User: The target is a CdiI immunity protein domain-containing protein from Pseudomonadota.

Target sequence: MLLTTNIDIMLEGTLNQDFDYITGAETIDDAIDIYTKELTTQDRQALKKEVLAFLSNDDDIIKFEFKSRYVNYFSPEDGKGLLLRVLEGIEKAEQDK

Starting nanobody (VHH) binder, numbered sequentially along the chain: EVQLVESGGGLVQPGGSLRLSCAASGRTSSIKAMAWYRQAPGKGRELVAGIYKYVPPDYADSVKGRFTISRDNAKNTLYLQMNSLRPEDTAVYYCVAATTISAGFNPYDPSNYDYWGQGTLVTVSS

This is the structural model for those sequences.
Amino acid sequence: MLLTTNIDIMLEGTLNQDFDYITGAETIDDAIDIYTKELTTQDRQALKKEVLAFLSNDDDIIKFEFKSRYVNYFSPEDGKGLLLRVLEGIEKAEQDK
Amino acid sequence: EVQLVESGGGLVQPGGSLRLSCAASGRTSSIKAMAWYRQAPGKGRELVAGIYKYVPPDYADSVKGRFTISRDNAKNTLYLQMNSLRPEDTAVYYCVAATTISAGFNPYDPSNYDYWGQGTLVTVSS
Repeated sequence: MLLTTNIDIMLEGTLNQDFDYITGAETIDDAIDIYTKELTTQDRQALKKEVLAFLSNDDDIIKFEFKSRYVNYFSPEDGKGLLLRVLEGIEKAEQDK
Repeated sequence: EVQLVESGGGLVQPGGSLRLSCAASGRTSSIKAMAWYRQAPGKGRELVAGIYKYVPPDYADSVKGRFTISRDNAKNTLYLQMNSLRPEDTAVYYCVAATTISAGFNPYDPSNYDYWGQGTLVTVSS
């Protein structure tokens, strides 16, 4: 069973179709960077753990689980790429002070 | 820029094995994902296996359990170990790399990879 509490908060609360108004970013890629940078260290690590666990599944499982949770916000085909991009944002934030 | 050079293709009997290598050079620190694609005669390009930072590799259903992708970061070399080869594995195999993973990145879409090797032919025939 996947634990997705922090992924849900991110995707449903901030990186939804209003992300530009919420974050001030023009692209979802920039919004991801803003979101991950503004997390506390604790929340960033919790999100990272959830994303890694989600992505450790086979592609068919990733697509199915992403669709079941976020289809109202994202295409199921976008889930793997989106979550990989979130890891990039987390890594970038971890390297900044 | 990134250059990719494949090697290790050839003629092999069904049930045999081959190991493909892909030497990456140039701005290799900019590579975010690498993969092996293949194109059989008269068919489109398809993902065989993909490898990413931090997460396990992907495999096409048709090759799971038979092929293993790996990467030696110190040597900037991508490998594909192909075991239990079948005639339907006959194709030109391409080493590919992406230097950008956007939120819309799709590993199964060849347009998402900005660097392509010249390809190496694998023929599986009795």

All structures and outcomes here are computational predictions, judged at the interface rather than measured.

The first mutation is F105I in the binder's CDR3, where F105 only grazes target G81 and L84. Is it likely to harm binding?

Expert: Yes, it is predicted to be very harmful. The variant cannot be placed reliably on the target, so there are no new contacts to interpret. The aromatic ring may matter more than its light contacts suggest, perhaps by supporting the loop. The starting design remains the baseline.

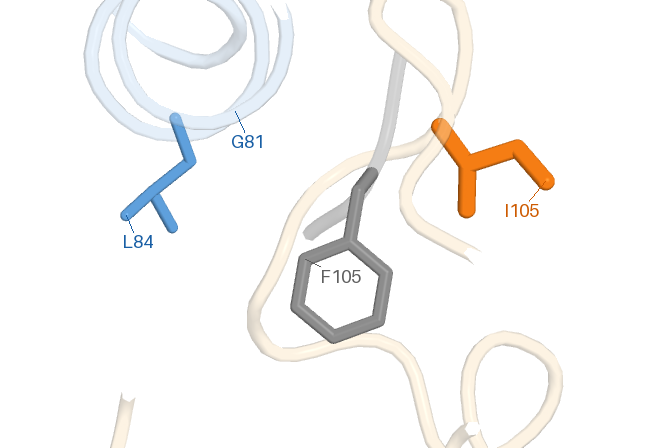
F105I beside target G81 and L84, with the old side chain in gray, the new one in orange and target residues in blue. Only one of the repeated predictions is pictured each time, with dashes for its possible hydrogen bonds; the text goes by what most predictions agree on, which may be fewer bonds.

User: Binder K53, in CDR2, forms a salt bridge with target E91. Does K53V favour or disfavour binding?

Expert: It is predicted to disfavour binding. V53 makes no lasting contact, and the bridge from binder K32 to target E88 also disappears. A short, uncharged side chain probably cannot engage this acidic stretch of helix, so K53 stays.

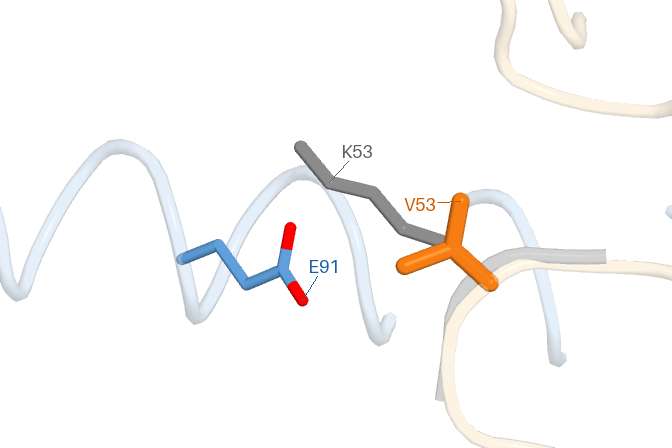
K53V shown with target E91.

User: Binder D58, in CDR2, forms a salt bridge with target K80 and lies near the like charge of target D59. Does D58S compromise binding relative to the baseline?

Expert: No, it is a predicted improvement. S58 hydrogen-bonds to both target D59 and K80. A neutral hydroxyl can donate and accept hydrogen bonds, so it probably suits this pair of opposite charges while removing the repulsion. D58S joins the baseline.

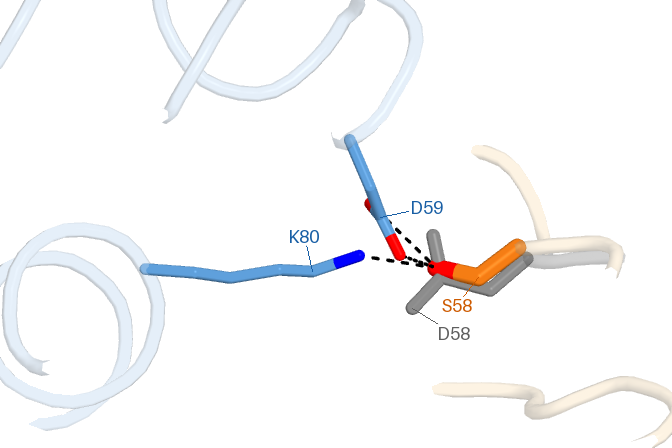
D58S shown with target D59 and K80.

User: In this baseline, binder F105 rests against target G81. Is F105T likely to be harmful?

Expert: Yes, the prediction is weaker binding. T105 only brushes target D78 and G81. Binder residues 101 to 103 gain contacts with target R85, D29 and I28, but binder A103 loses its backbone hydrogen bond to target L82, and binder Y52 and Y108 lose some packing. This rearrangement again suggests that the ring organizes CDR3, and F105 is kept.

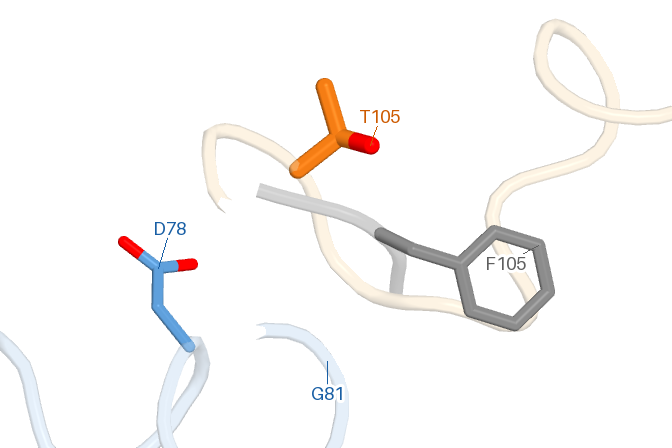
F105T shown with target D78 and G81.

User: Binder S102, in CDR3, lightly touches target D29, G81 and R85. Comment on whether S102L favours or disfavours binding.

Expert: It favours binding in the predictions. L102 packs against target D29. Elsewhere, binder K53 gains a salt bridge to target E88, while binder Y54 and F105 settle against target L52 and L84, respectively. The benefit may come from this wider tightening as much as from leucine's own contact. S102L is carried forward.

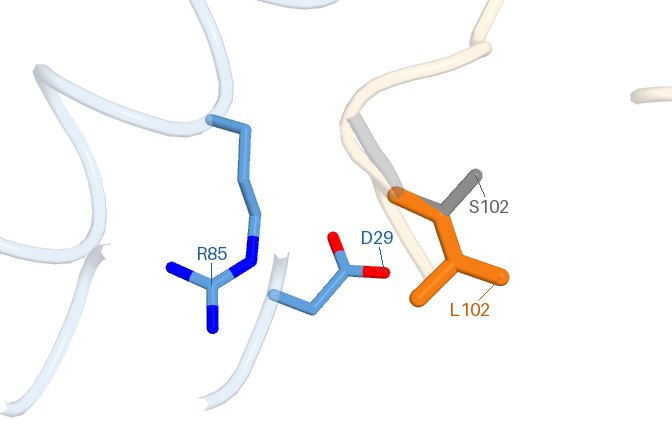
S102L shown with target D29 and R85.

User: Binder Y52, in CDR2, lies against target L84 and E88 and hydrogen-bonds to E88. Binder I101, in CDR3, lies against target L84 and R85. Do Y52F and I101D together compromise binding?

Expert: Yes, predicted binding suffers greatly, and no dependable arrangement of the complex emerges. Y52F removes the hydroxyl suited to bonding with target E88, while I101D puts a charge beside the nonpolar target L84. Either or both could be responsible, and neither is kept.

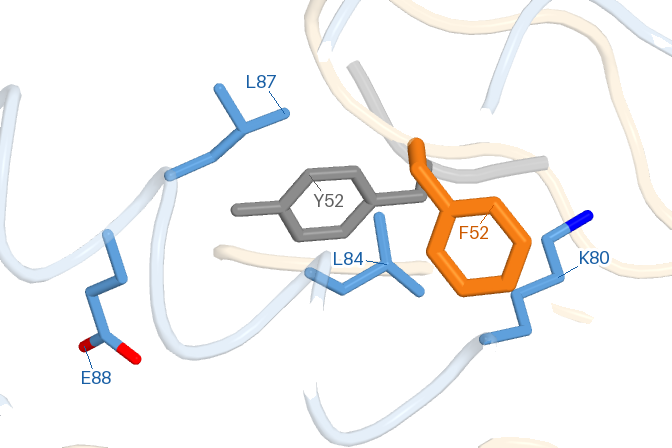
Y52F shown with target K80, L84, L87 and E88.

User: Binder A33, in CDR1, has no consistent target contact, and binder P107, in CDR3, just reaches target K80. Is A33V with P107L likely to be harmful?

Expert: No, the pair is predicted to be beneficial. V33 still makes no consistent contact, while L107 packs against target K80, although binder A103 and F105 lose their packing with target R85 and L84. Leucine may suit the hydrocarbon part of that lysine, or valine may help within the binder, but their effects cannot be separated. Both enter the baseline.

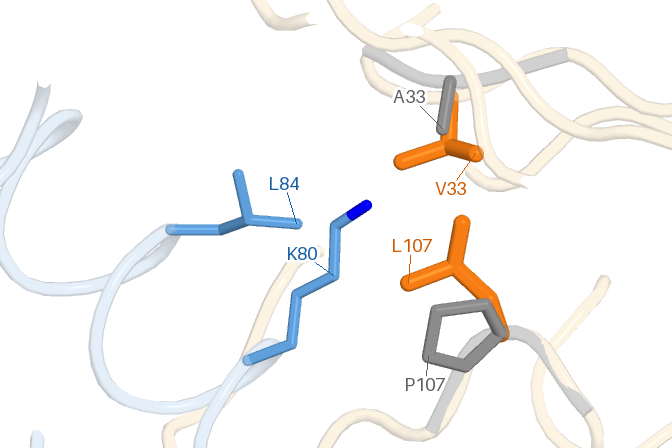
P107L and A33V shown with target K80 and L84.

User: Binder Y108, in CDR3, sits against target D59 and hydrogen-bonds to it. Does Y108E favour or disfavour binding?

Expert: It is expected to disfavour binding. E108 has no stable contact with the target. Glutamate lacks both the ring and the donor hydroxyl, and target D59 probably repels its charge. Y108 stays.

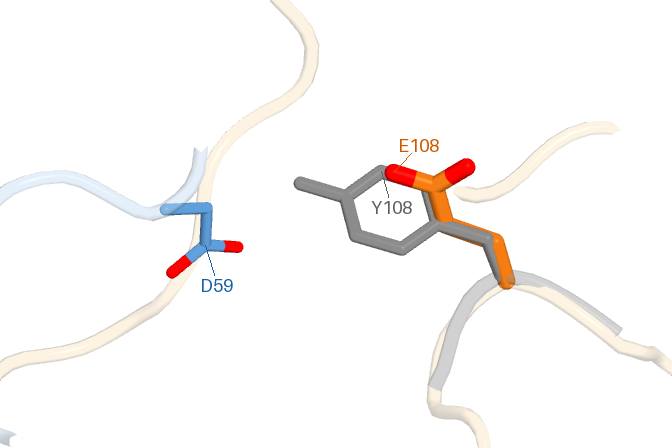
Y108E shown with target D59.

User: In the binder's CDR3, L102 packs against target D29 and G104 grazes target D78. Does L102Y with G104K compromise binding?

Expert: No, predicted binding roughly matches the baseline. Y102 keeps the contact with target D29, and K104 lies against target D78 without forming a salt bridge. Both larger side chains appear to be accommodated, though opposing effects could cancel. The baseline is unchanged.

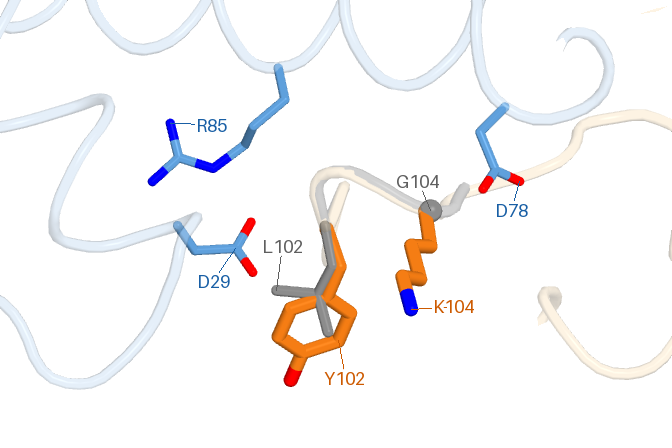
L102Y and G104K shown with target D29, D78 and R85.

User: The backbone of binder A103, in CDR3, hydrogen-bonds to target D29 and to the backbone of target L82. Is A103G likely to be harmful?

Expert: Yes, the predicted loss is large. G103 keeps the bond to target D29 but loses the one to L82. Glycine has the same backbone bonding groups but is more flexible, so alanine's methyl group probably helps hold them in position. A103 is retained.

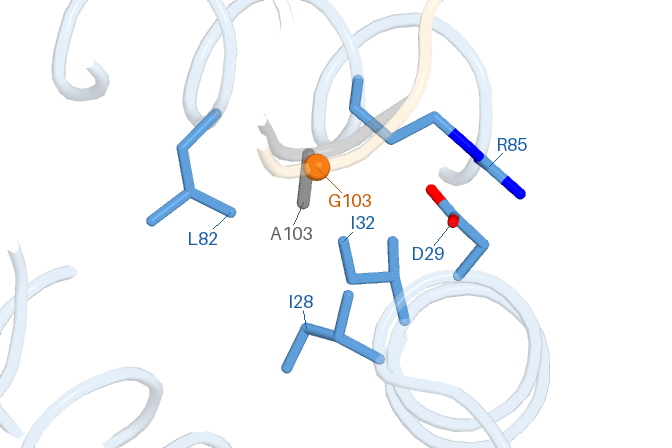
A103G shown with target I28, D29, I32, L82 and R85.

User: Binder Y52 contacts target L84 and hydrogen-bonds to target E88, while binder Y108 contacts and hydrogen-bonds to target D59. Does Y52H with Y108G favour or disfavour binding?

Expert: It strongly disfavours binding in the predictions, leaving the binder's position uncertain. Replacing both tyrosines plausibly weakens two anchoring points at once, though the share of each is unknown. Both tyrosines stay.

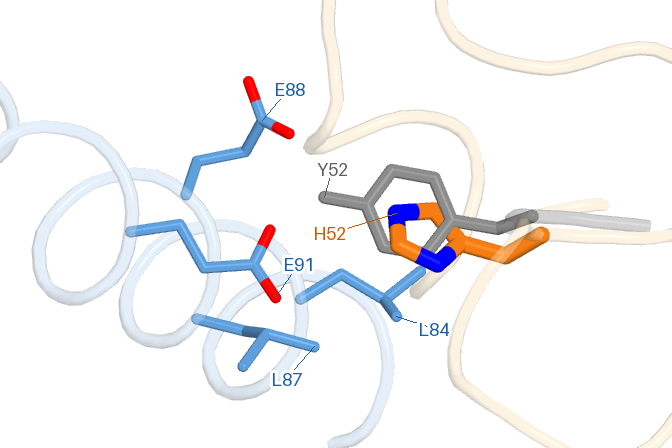
Y52H laid onto the baseline's pose, with target L84, L87, E88 and E91.

User: Binder G104 makes only glancing contact with target D78. Does G104A compromise binding relative to the baseline?

Expert: Yes, it is predicted to compromise it severely, and the variant finds no convincing placement. The contacts do not explain this. Lysine was tolerated here alongside L102Y, so neither a simple lack of room nor a strict need for glycine fits. G104 is kept.

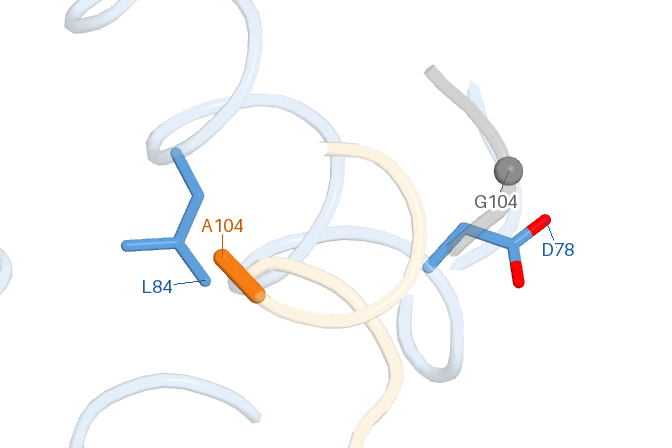
G104A laid onto the baseline's pose, with target D78 and L84.

User: Binder S58 hydrogen-bonds to target D59 and K80. Is S58D, which restores the starting residue, likely to be harmful?

Expert: Yes, it is computed to be very harmful. The aspartate regains its salt bridge with target K80 but again sits near target D59. Binder A103 gains packing with target L82, and binder framework residue D61 is no longer close to target D60, yet neither change compensates. Both directions of this swap suggest that repulsion outweighs the bridge, and S58 stays.

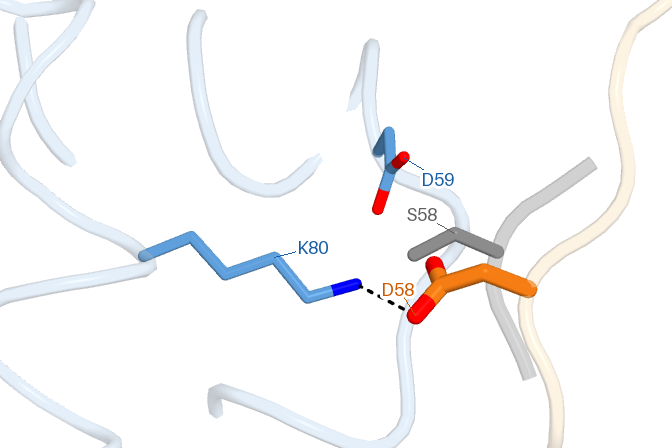
S58D shown with target D59 and K80.

User: Binder P56, in CDR2, rests on target S56. Does P56L favour or disfavour binding?

Expert: It is predicted to do neither. L56 reaches target L55 as well as S56, and binder Y52 gains contact with target L87. However, binder Y54 loses its contacts with target L52 and E91, and binder V55 loses target L55. The gains and losses seem to balance, and the baseline keeps P56.

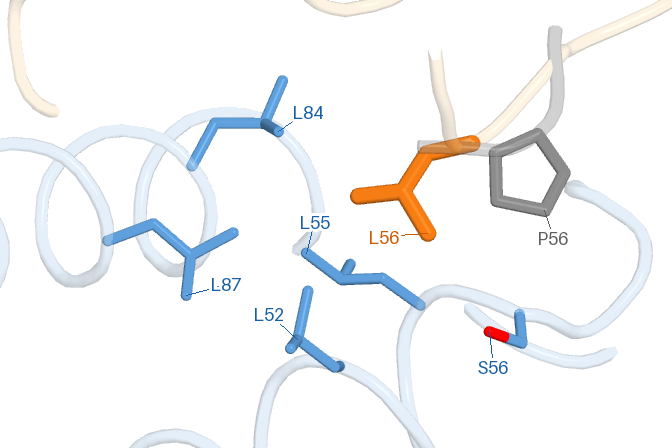
P56L shown with target L52, L55, S56, L84 and L87.

User: Binder L107 lies against target K80. Does L107R compromise binding?

Expert: Yes, modelled binding is far weaker. R107 forms a salt bridge with target D59 and still touches K80, but now brings a positive charge next to that lysine. As at binder position 58, attracting one member of this pair seems not to make up for repelling the other. L107 stays.

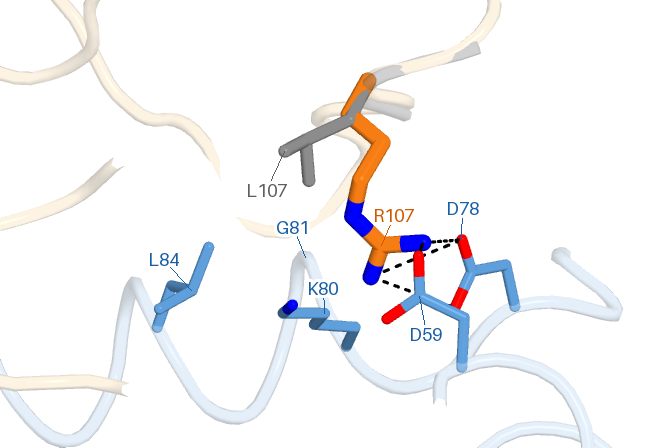
L107R shown with target D59, D78, K80, G81 and L84.

User: Is L107V, which shortens that same binder side chain beside target K80, likely to be harmful?

Expert: No, it is predicted to be about neutral. V107 gives up the packing against target K80 and only skims target D59. That packing therefore looks dispensable, and avoiding a positive charge may matter more here. The baseline retains L107.

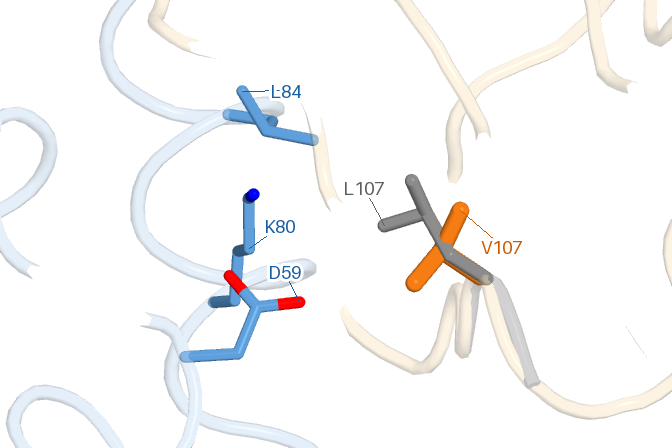
L107V shown with target D59, K80 and L84.

User: Binder K53 now forms salt bridges with target E88 and E91. Comment on whether K53H favours or disfavours binding.

Expert: It is predicted to disfavour binding. H53 loses both bridges and scarcely reaches target E91, although binder Y52 gains contact with target L87. Histidine is shorter than lysine and mostly uncharged at neutral pH, so this result, like K53V, suggests a preference for a long, positive side chain. K53 stays.

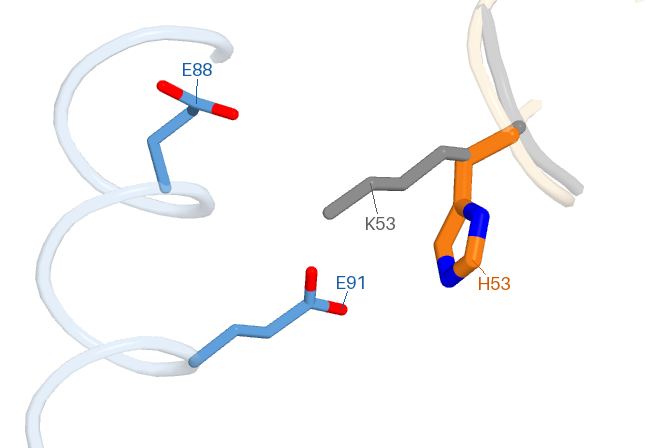
K53H shown with target E88 and E91.

User: Binder I101 packs against target L84 and R85, with a backbone hydrogen bond to R85. Does I101F compromise binding?

Expert: Yes, predicted binding is weaker. F101 touches target L84, R85 and E88, and binder A103 gains packing with R85, but position 101 loses its backbone bond. Binder Y52 and K53 also lose their interactions with target E88. The bulky ring probably displaces these better partners for the glutamate, so I101 is kept.

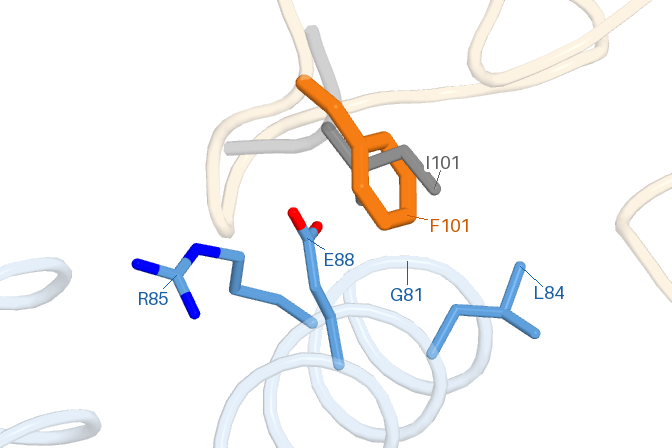
I101F shown with target G81, L84, R85 and E88.

User: Binder L102 sits against target D29. Is L102H likely to be harmful?

Expert: No, it is expected to be roughly neutral. H102 makes only light contact with target D29, G81 and R85. Close packing on D29 thus seems unnecessary, and the local contacts do not explain why histidine matches leucine when serine fell short. The baseline keeps L102.

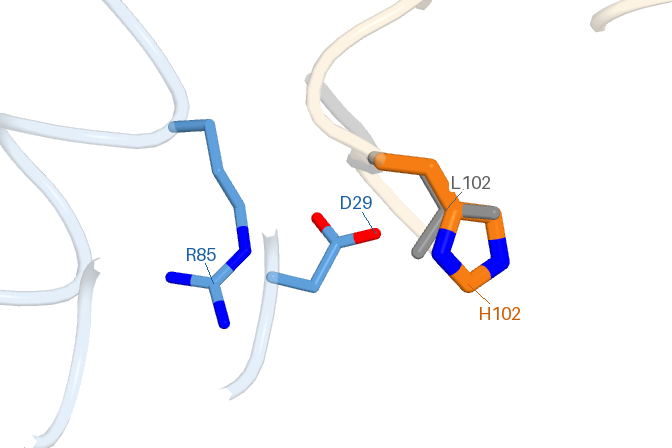
L102H shown with target D29 and R85.

User: Which design is best overall?

Expert: The baseline carrying A33V, D58S, S102L and P107L. It is predicted to bind far better than the starting design, with moderate confidence in the modelled interface.

Final sequence: EVQLVESGGGLVQPGGSLRLSCAASGRTSSIKVMAWYRQAPGKGRELVAGIYKYVPPSYADSVKGRFTISRDNAKNTLYLQMNSLRPEDTAVYYCVAATTILAGFNLYDPSNYDYWGQGTLVTVSS

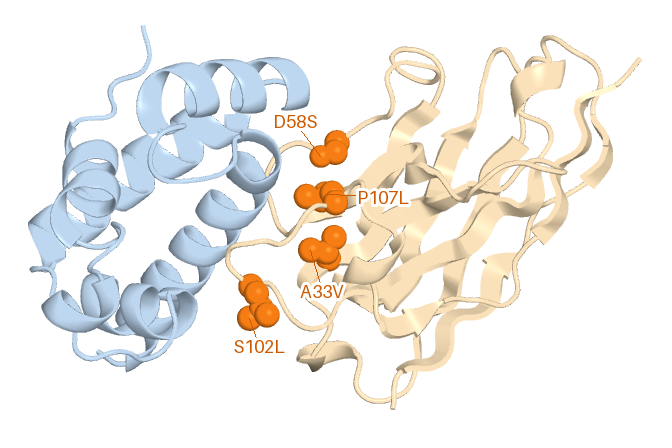
The whole final complex, with the target in pale blue, the binder in pale orange and the side chains that differ from the start as orange spheres.

User: What does this target want from a binder?

Expert: Along the target helix bearing L84, R85, E88 and E91, the predictions favour a long, positive side chain at binder position 53 and isoleucine over a bulkier ring at 101. Binder Y52 supplies packing and a hydrogen bond there, though it was only changed alongside other residues. Binder K32 and Y54 also engage those glutamates but were never varied.

Around target D59 and K80, the predictions favour uncharged binder residues: serine at 58 and tyrosine at 108 for hydrogen bonding, with leucine or valine at 107. Elsewhere in CDR3, they favour alanine at 103, whose backbone bonds to target D29 and L82, and phenylalanine at 105 despite its sparse contacts. Binder position 102 prefers leucine to serine but accepts histidine, and 56 takes proline or leucine.

The binder changes to avoid, according to the predictions, are a negative charge at 58 or 108, a positive charge at 107, loss of the charge at 53 or the ring at 105, glycine at 103 and alanine at 104. A salt bridge on this target is not expected to help when it also places the side chain beside a like charge.